# Minibinder variants against DevR/DosR

The target is the DNA-binding transcriptional activator DevR/DosR from *Mycobacterium tuberculosis*.

Target sequence: MVKVFLVDDHEVVRRGLVDLLGADPELDVVGEAGSVAEAMARVPAARPDVAVLDVRLPDGNGIELCRDLLSRMPDLRCLILTSYTSDEAMLDAILAGASGYVVKDIKGMELARAVKDVGAGRSLLDNRAAAALMAKLRGAAEKQDPLSGLTDQERTLLGLLSEGLTNKQIADRMFLAEKTVKNYVSRLLAKLGMERRTQAAVFATELKRSRPPGDGP

Starting binder sequence: SLEAKFRAIERLLKVLQRAERRLERLERHARETGSPAAKRKARGARIGYLRLHARYSRQILRLFIEIAAQ

The predicted pose of the binder on its target:
């Protein structure tokens, strides 16, 4: 039996959801709240397995409530309920640690199933949403650090290229065969979108100038 | 490292996406032919996919949270 706490500011909607979930023999609605403040006061005492959180509340945001509840109750699972989907709201819910995100117009049987799945520890993360989030975070990381996509070995290689070393000298430094270094340089250039090693050397040199280093490699 | 976490998510998503495309092909074939054998194969593949998805999605979510915490 999954203990459920419902947070929604619309009395009529909340009543309907309580009745719907309470009709399921595998669910037990252990409490309800109409606001962030009320939820923060009541959820810890009720000790639910799953909190169903409306995104829009009169005194705050249900996604922020999710984050705050999970920080206090790490075993709690949160299911975010929203009137419509948006990529930004879904990403925010994932980053807050929500186990799922569903549209408020969901049919009652589908909502009860989603609550039971989340209570069993399953995630409702969509593959396309996950791929989109990864691409967004990787893009942001690359913008902040142009070298973020490079392995430690690739960063070492790029640094040696910026020092003007030949493939033979790099091979000696890295304890590799010269042919192996040649292959690694070729792959590094392709990864950076460059045709010649001098472009990579200039790029690395200019990056050092625009990002004053600490005193270390 | 941050790069390692991105690569781990990418590997997990590639596996899920391949399994999802395979499931779609099997389900489409079952609908087009109506064959009882094709329907059984598609049903078994769906059960396997749902189990795989549940396991991998949890790992992916944990990695996203770790990335965001940095």
């Amino acid at each position: 039996m999954v203990k459920v706490f419902l947070v929604d500011d619309h009395e009529v909607v909340r009543r309907g959801l309580v009745d719907l979930l309470g009709a399921d023999p595998e669910l037990d609605v252990v409490g309800e709240a109409g606001s962030v403040a009320e939820a923060m006061a009541r959820v810890p005492a009720a000790r639910p397995d799953v909190a169903v959180l409306d995104v829009r509340l009169p005194d705050g945001n249900g996604i922020e409530l999710c984050r705050d509840l999970l920080s206090r109750m790490p075993d709690l699972r949160c299911l975010i309920l929203t009137s419509y989907t948006s990529d930004e709201a879904m990403l925010d819910a994932i980053l807050a640690g929500a186990s799922g995100y569903v549209v408020k117009d969901i049919k009652g049987m589908e909502l009860a199933r989603a609550v039971k799945d989340v209570g069993a520890g399953r995630s409702l993360l969509d593959n396309r949403a996950a791929a989109a989030l990864m691409a967004k975070l990787r893009g942001a990381a690359e913008k902040q650090d142009p070298l973020s996509g490079l392995t430690d070995q690739e960063r070492t290689l790029l640094g040696l290229l910026s020092e003007g070393l030949t493939n033979k000298q790099i091979a000696d430094r890295m304890f590799l065969a010269e042919k192996t270094v040649k292959n690694y340089v070729s792959r590094l250039l392709a990864k950076l979108g460059m045709e010649r090693r001098t472009q990579a050397a200039v790029f690395a040199t200019e990056l050092k100038r625009s990002r004053p280093p600490g005193d270390g490699p | 490292s941050l790069e390692a976490k991105f690569r781990a998510i990418e590997r997990l998503l590639k596996v899920l996406q391949r399994a999802e495309r395979r499931l779609e092909r099997l389900e489409r074939h079952a609908r087009e032919t109506g064959s009882p054998a094709a329907k059984r194969k598609a049903r078994g593949a769906r059960i396997g996919y749902l189990r795989l998805h549940a396991r991998y999605s949890r790992q992916i979510l944990r990695l996203f949270i770790e990335i965001a915490a940095q």

Nothing here is measured; all structures and effects on binding are computed predictions.

## The two binder helices

The first variant changes binder phenylalanine 6 to aspartate, leucine 16 to histidine and glutamate 20 to tyrosine. It is predicted to bind more weakly than the starting design, which serves as the initial template. All three mutations lie in helix 1. Neither design can be placed reliably on the target, so contacts cannot explain the difference.

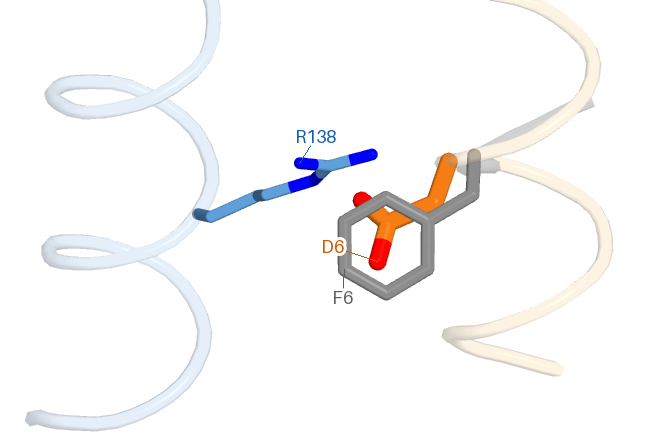
Phenylalanine 6 to aspartate with target Arg138, the old binder overlaid on the new pose (old side chain gray, new orange, target blue). Each close-up shows one of several predicted models, with close polar atoms joined by dashes; the description keeps to bonds found in a majority of the models.

For phenylalanine 6 to lysine, glutamate 20 to asparagine and leucine 61 to alanine, predicted binding is down. Both helices lose hydrophobic surface, but the binding mode remains uncertain and no single mutation can be blamed.

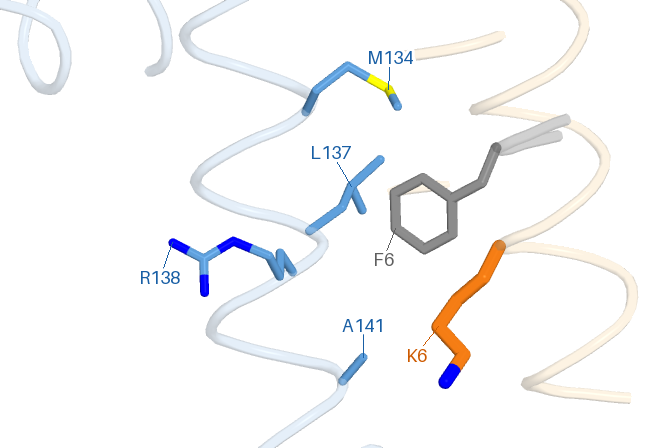
Phenylalanine 6 to lysine, with target Met134, Leu137, Arg138 and Ala141.

With phenylalanine 6 to tryptophan, arginine 7 to tryptophan and alanine 54 to glutamate, the modelled complex weakens. Larger rings on helix 1 and an added charge on helix 2 yield no dependable interface, and the template is unchanged.

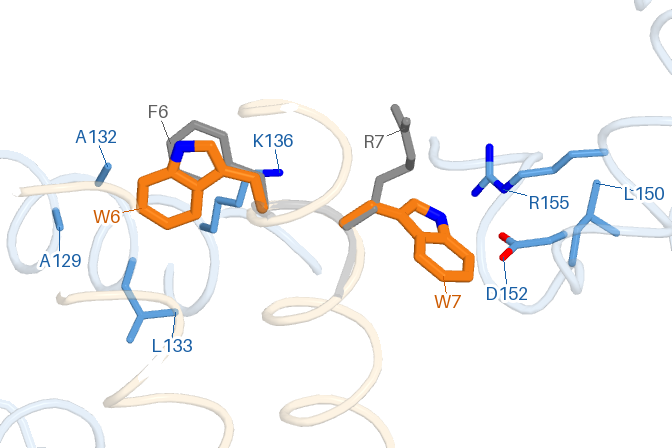
Phenylalanine 6 and arginine 7 to tryptophan, the old binder overlaid on the new pose, with target Ala129, Leu133, Lys136 and Asp152.

The next variant changes arginine 22 to lysine, serine 57 to methionine and alanine 69 to arginine. It is predicted to bind more strongly and becomes the template. The binder now has a defined position, with Met57 of helix 2 resting against target Ser123, Leu125 and Ala130. Its long nonpolar side chain plausibly fills space that serine cannot reach. Binder Lys22 and Arg69 make no lasting target contact, so Met57 is the likeliest contributor, although this variant does not isolate it.

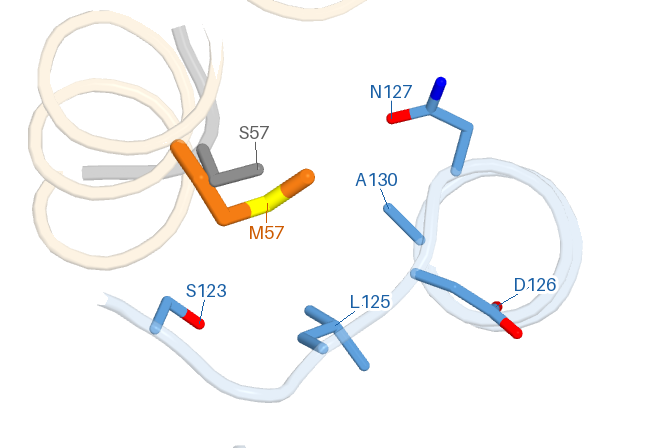
Serine 57 to methionine, with target Ser123, Leu125, Asn127 and Ala130.

## The surface around target Leu125 and Met134

For phenylalanine 6 to lysine, arginine 40 to phenylalanine and isoleucine 65 to glutamine, computed binding is about flat, and the template is retained. Binder Phe6 lies against target Met134, Leu137 and Arg138; lysine loses Leu137 and brings a like charge near Arg138. A new salt bridge from binder Glu10 to that arginine may compensate, as may contact between binder Leu13 and target Asn127, though binder Arg58 also nears the positive target Arg122. Position 40 stays off the interface, and either residue at 65 only grazes it.

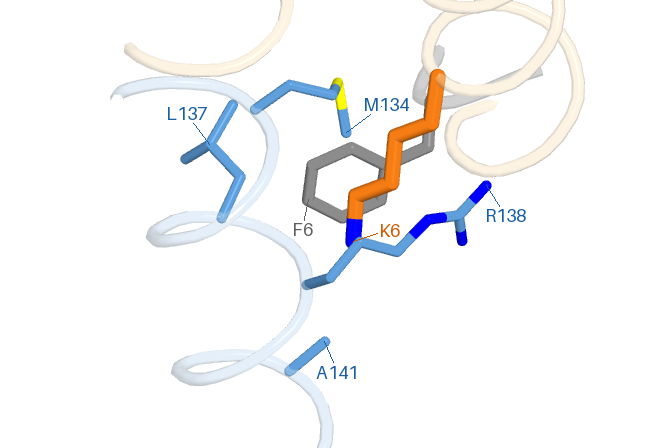
Phenylalanine 6 to lysine, with target Met134, Leu137, Arg138 and Ala141.

Owing to methionine 57 to tyrosine, the predicted complex weakens sharply. The packing against target Ser123, Leu125 and Ala130 gives way to an uncertain binding mode. As the only mutation, it establishes the sensitivity of position 57: the site probably accommodates a flexible chain better than a rigid ring with a polar tip.

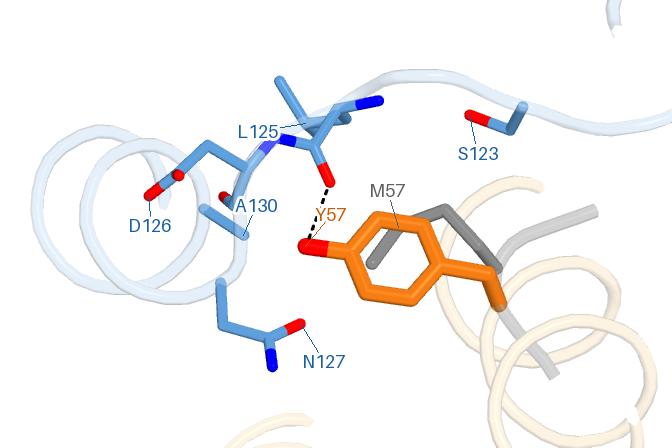
Methionine 57 to tyrosine, with target Ser123, Leu125, Asn127 and Ala130.

Alanine 4 to glutamate, leucine 12 to lysine and isoleucine 65 to arginine are evaluated together. This binder is expected to bind slightly more strongly and becomes the template. Where binder Ile65 only brushes target Ile94, Leu95 and Gly97, Arg65 settles against Leu95, perhaps through its longer reach. Binder Leu61 also gains contact with target Ile94. Binder Lys12 has no steady partner, and Glu4 sits near the like-charged target Asp152, so the three mutations need not all help.

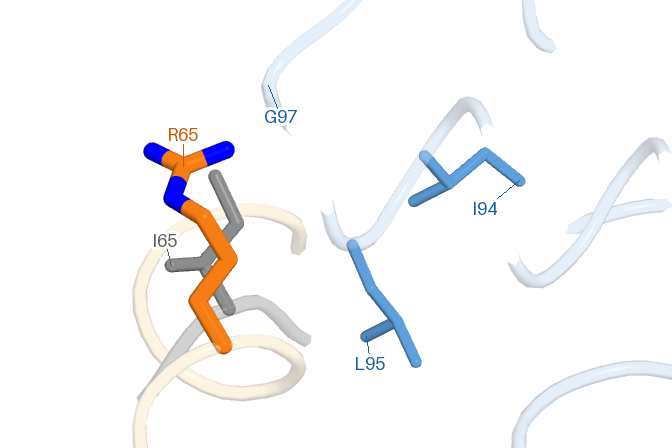
Isoleucine 65 to arginine, with target Ile94, Leu95 and Gly97.

For glutamate 20 to asparagine, glycine 48 to phenylalanine and histidine 53 to alanine, predicted binding is far down. In the template, Glu20 and His53 hydrogen-bond to target Asn127 from separate helices, and His53 also bonds to the backbone of target Leu125. The variant has no reliable placement. Alanine cannot supply these bonds and asparagine may be too short, although added bulk at the noncontacting position 48 could also matter.

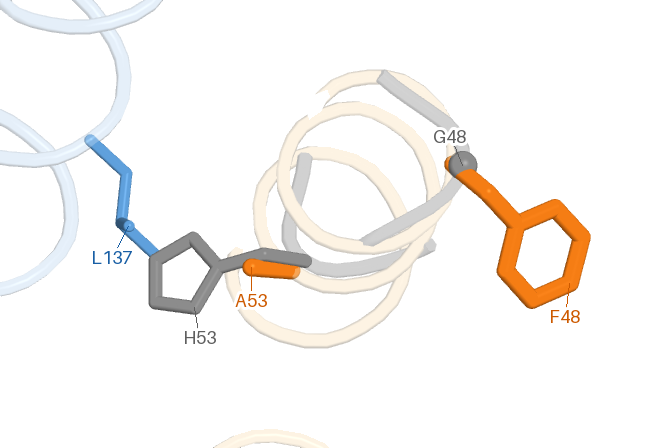
Histidine 53 to alanine and glycine 48 to phenylalanine, the old binder overlaid on the new pose, with target Leu137.

With leucine 2 to valine, glutamate 3 to glutamine and arginine 65 to methionine, the modelled complex weakens. Neutral Gln3 gives up the binder's salt bridge from that position to target Arg138, and Val2 loses a glancing contact with target Ala141. Binder Met65 still meets target Leu95. Elsewhere, binder Phe6 and Met57 lose target Met134 and Ser123, respectively. These losses appear to outweigh new contacts from binder Glu10, Leu13 and Gln70 to target Arg138, Met134 and Gln144.

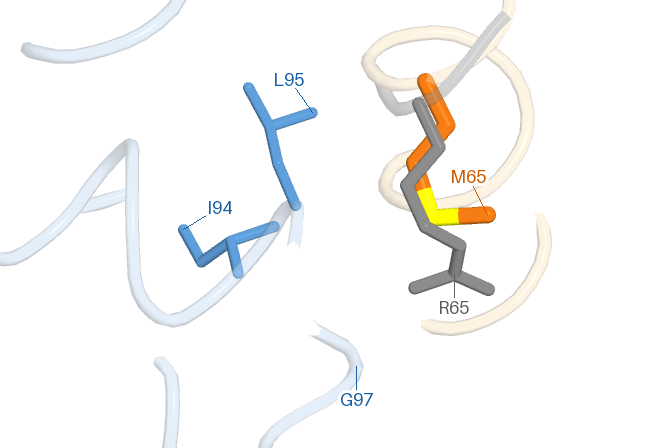
Arginine 65 to methionine, with target Ile94, Leu95 and Gly97.

Another variant changes glutamate 20 to asparagine, proline 36 to arginine and methionine 57 to leucine. It is predicted to bind far more weakly than the template, with no well-defined position. Both a hydrogen bond to target Asn127 and the packing around target Leu125 are at stake. Branched leucine may fit less well than methionine, but its effect cannot be separated from the others.

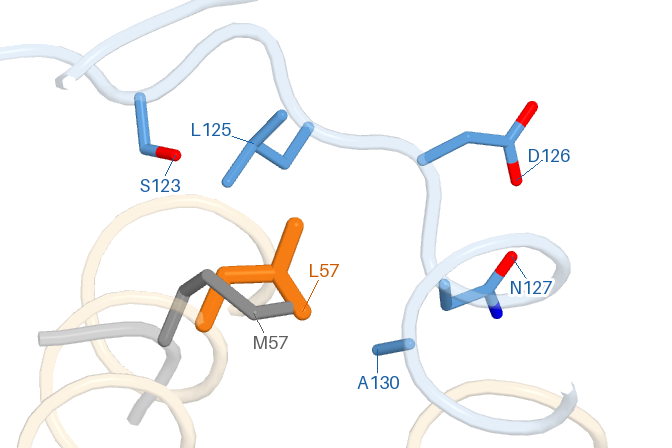
Methionine 57 to leucine, with target Ser123, Leu125, Asn127 and Ala130.

## The flanks near target Arg122 and Arg138

For leucine 2 to lysine, proline 36 to arginine and leucine 61 to isoleucine, computed binding is essentially flat, and the template stands. Binder Ile61 preserves the nonpolar contact with target Ile94, position 2 skims target Gln144 instead of Ala141, and position 36 has no partner. Binder Leu50 and Ala54 gain contact with target Arg122, and binder Glu10 pairs with target Arg138, while binder Phe64 loses target Ala130.

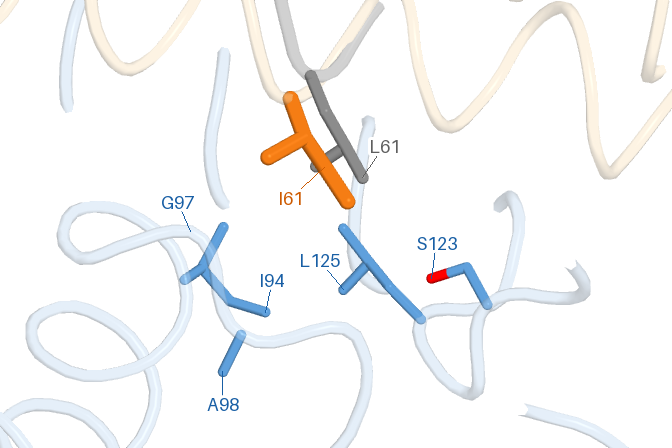
Leucine 61 to isoleucine, with target Ile94, Gly97, Ser123 and Leu125.

With proline 36 to arginine alone, the predicted complex stays about as stable as before, and the mutation is not kept. Neither residue engages the target, and new contacts from binder Leu50 and Ala54 to target Arg122 come with binder Arg7 approaching the like-charged target Lys191. This suggests that the earlier large loss arises from binder Asn20, Leu57 or both.

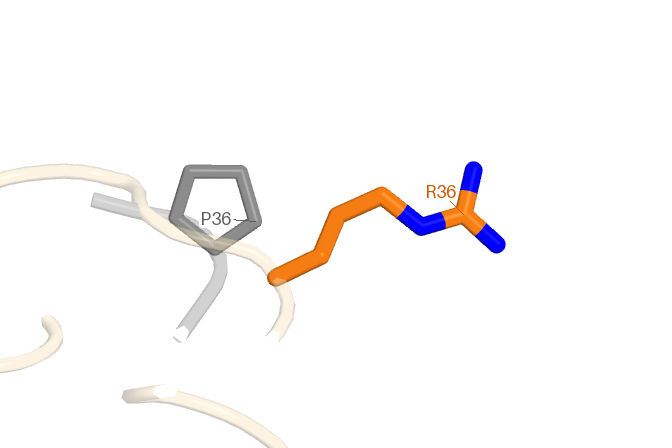
Proline 36 to arginine, with no target residue close enough to draw.

Leucine 2 to isoleucine, phenylalanine 6 to tyrosine and alanine 54 to lysine are evaluated together. This binder is expected to bind more weakly than the template. Its Tyr6 adds hydrogen bonds to the backbone of target Leu137 and Arg138, but positions 2 and 6 both lose target Ala141, and binder Met57 loses target Ser123. Position 54 still only grazes target Gly121. Binder Glu10, Leu13 and Arg65 also gain interactions, so the contacts do not readily explain the decline.

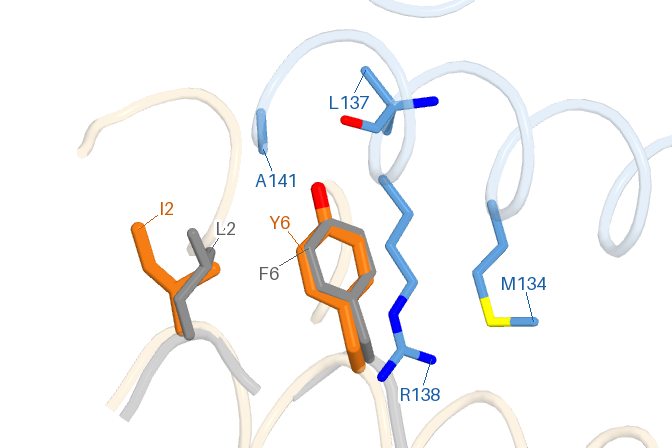
Phenylalanine 6 to tyrosine and leucine 2 to isoleucine, with target Met134, Leu137, Arg138 and Ala141.

For leucine 50 to glutamate, predicted binding is slightly up, and this variant becomes the template. Neither side chain at this helix 2 position holds a steady target contact, so direct contacts do not explain the gain. Longer-range attraction to target Arg122 is one possibility.

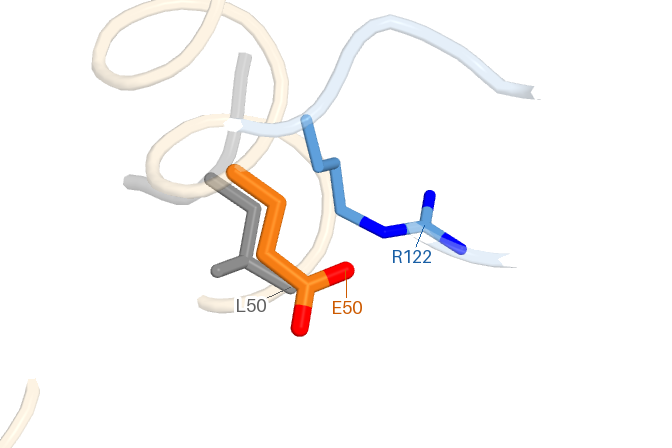
Leucine 50 to glutamate, with target Arg122.

## The nonpolar face from target Ile94 to Leu137

With phenylalanine 6 to lysine, glutamate 20 to aspartate and methionine 57 to leucine, the modelled complex weakens greatly. Its geometry becomes uncertain. The template residues engage the target around Met134, Asn127 and Leu125, respectively. Aspartate keeps the charge but shortens the reach. Because binder Lys6 is tolerated in an earlier combination, positions 20 and 57 are the likelier causes.

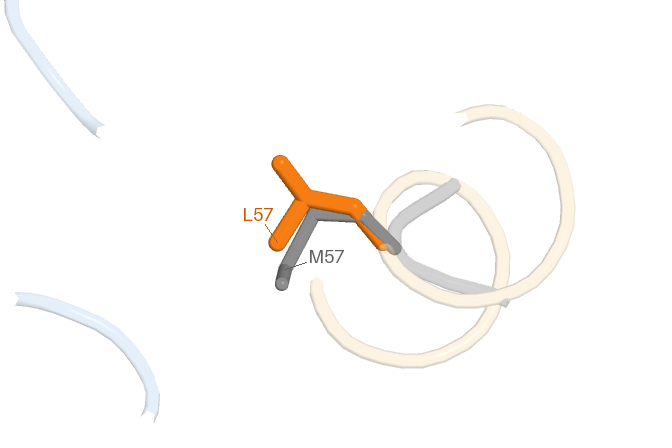
Methionine 57 to leucine, the old binder overlaid on the new pose, with no target residue close enough to draw.

Arginine 65 to isoleucine, which restores the starting residue, is evaluated alone. This binder is predicted to bind more weakly than the template. In the current template Arg65 lies against target Gly97; isoleucine meets target Leu95 instead, and binder Phe6 loses target Ala141. The reversal supports a contribution from arginine, whose long chain and charged tip may suit this edge better than a short, branched nonpolar group.

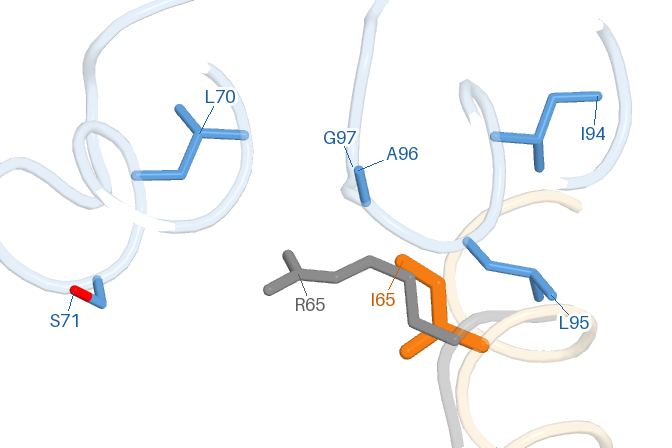
Arginine 65 to isoleucine, with target Ile94, Leu95, Ala96 and Gly97.

For glutamate 10 to tyrosine, alanine 54 to tyrosine and phenylalanine 64 to methionine, computed binding is steeply down. In the template, Glu10 touches target Met134, Ala54 touches target Arg122, and Phe64 spans target Ala130, Leu133, Met134 and Leu137. The variant cannot be positioned with confidence. Crowding by the tyrosines and loss of the ring at 64 are both plausible causes.

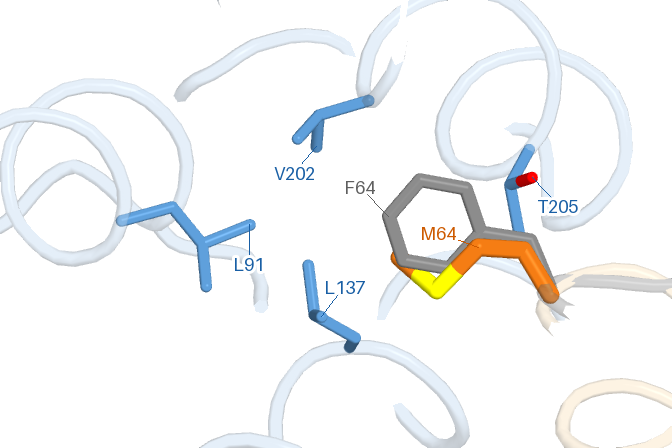
Phenylalanine 64 to methionine, the old binder overlaid on the new pose, with target Leu91, Leu137, Val202 and Thr205.

Owing to phenylalanine 6 to lysine, leucine 61 to alanine and phenylalanine 64 to leucine, the predicted complex weakens severely. No dependable binding mode remains. The binder loses both rings covering target Met134 and Leu137, along with the leucine that brushes target Ile94, Ser123 and Leu125. The combined loss of nonpolar surface is a likely reason.

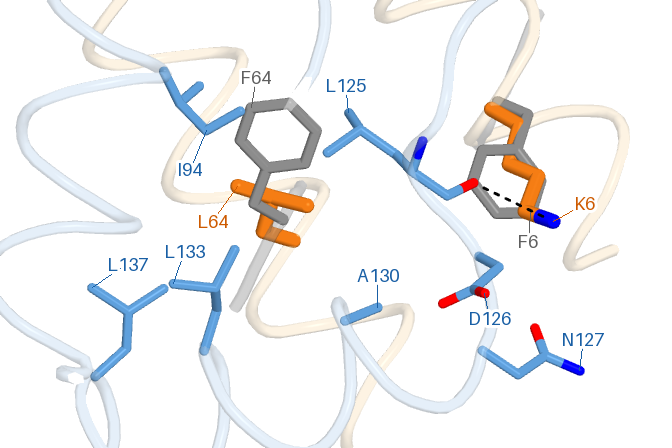
Phenylalanine 64 to leucine and phenylalanine 6 to lysine, the old binder overlaid on the new pose, with target Ile94, Leu125, Ala130, Leu133 and Leu137.

## The whole interface

Best binder sequence: SLEEKFRAIERKLKVLQRAERKLERLERHARETGSPAAKRKARGARIGYERLHARYMRQILRLFREIARQ

This design carries alanine 4 to glutamate, leucine 12 to lysine, arginine 22 to lysine, leucine 50 to glutamate, serine 57 to methionine, isoleucine 65 to arginine and alanine 69 to arginine. Its predicted binding is far better than that of the starting design, and its interface is modelled with moderate confidence.

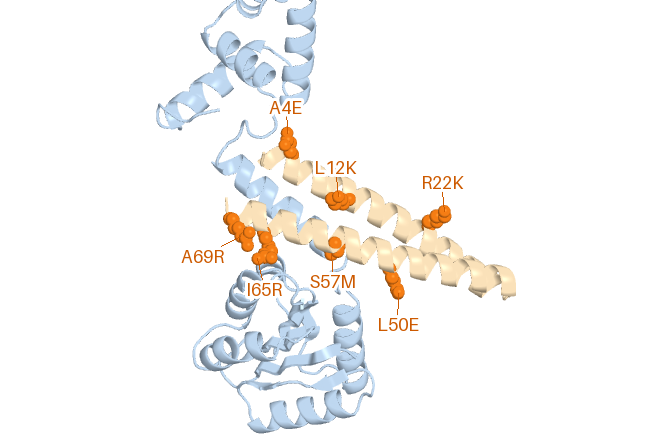
The final complex, with the target pale blue, the binder pale orange and side chains that differ from the start as orange spheres.

The predictions favor nonpolar coverage of the target helix from Ala130 to Ala141, supplied chiefly by binder Phe6, Ile9, Leu13 and Phe64, beside a flexible methionine at 57 that meets target Ser123, Leu125 and Ala130. They also favor hydrogen-bond partners for target Asn127, here binder Glu20, Tyr49 and His53. At the edges, binder Glu3 pairs with target Arg138, a small Ala54 fits against target Arg122, arginine is preferred to isoleucine at 65, and glutamate is slightly preferred to leucine at 50.

The clearest single mutation to avoid is tyrosine at 57. On the less direct evidence of combined mutations, the predictions also disfavor leucine at 57, shortening Glu20, removing His53, enlarging Ala54 and giving up the ring of Phe64.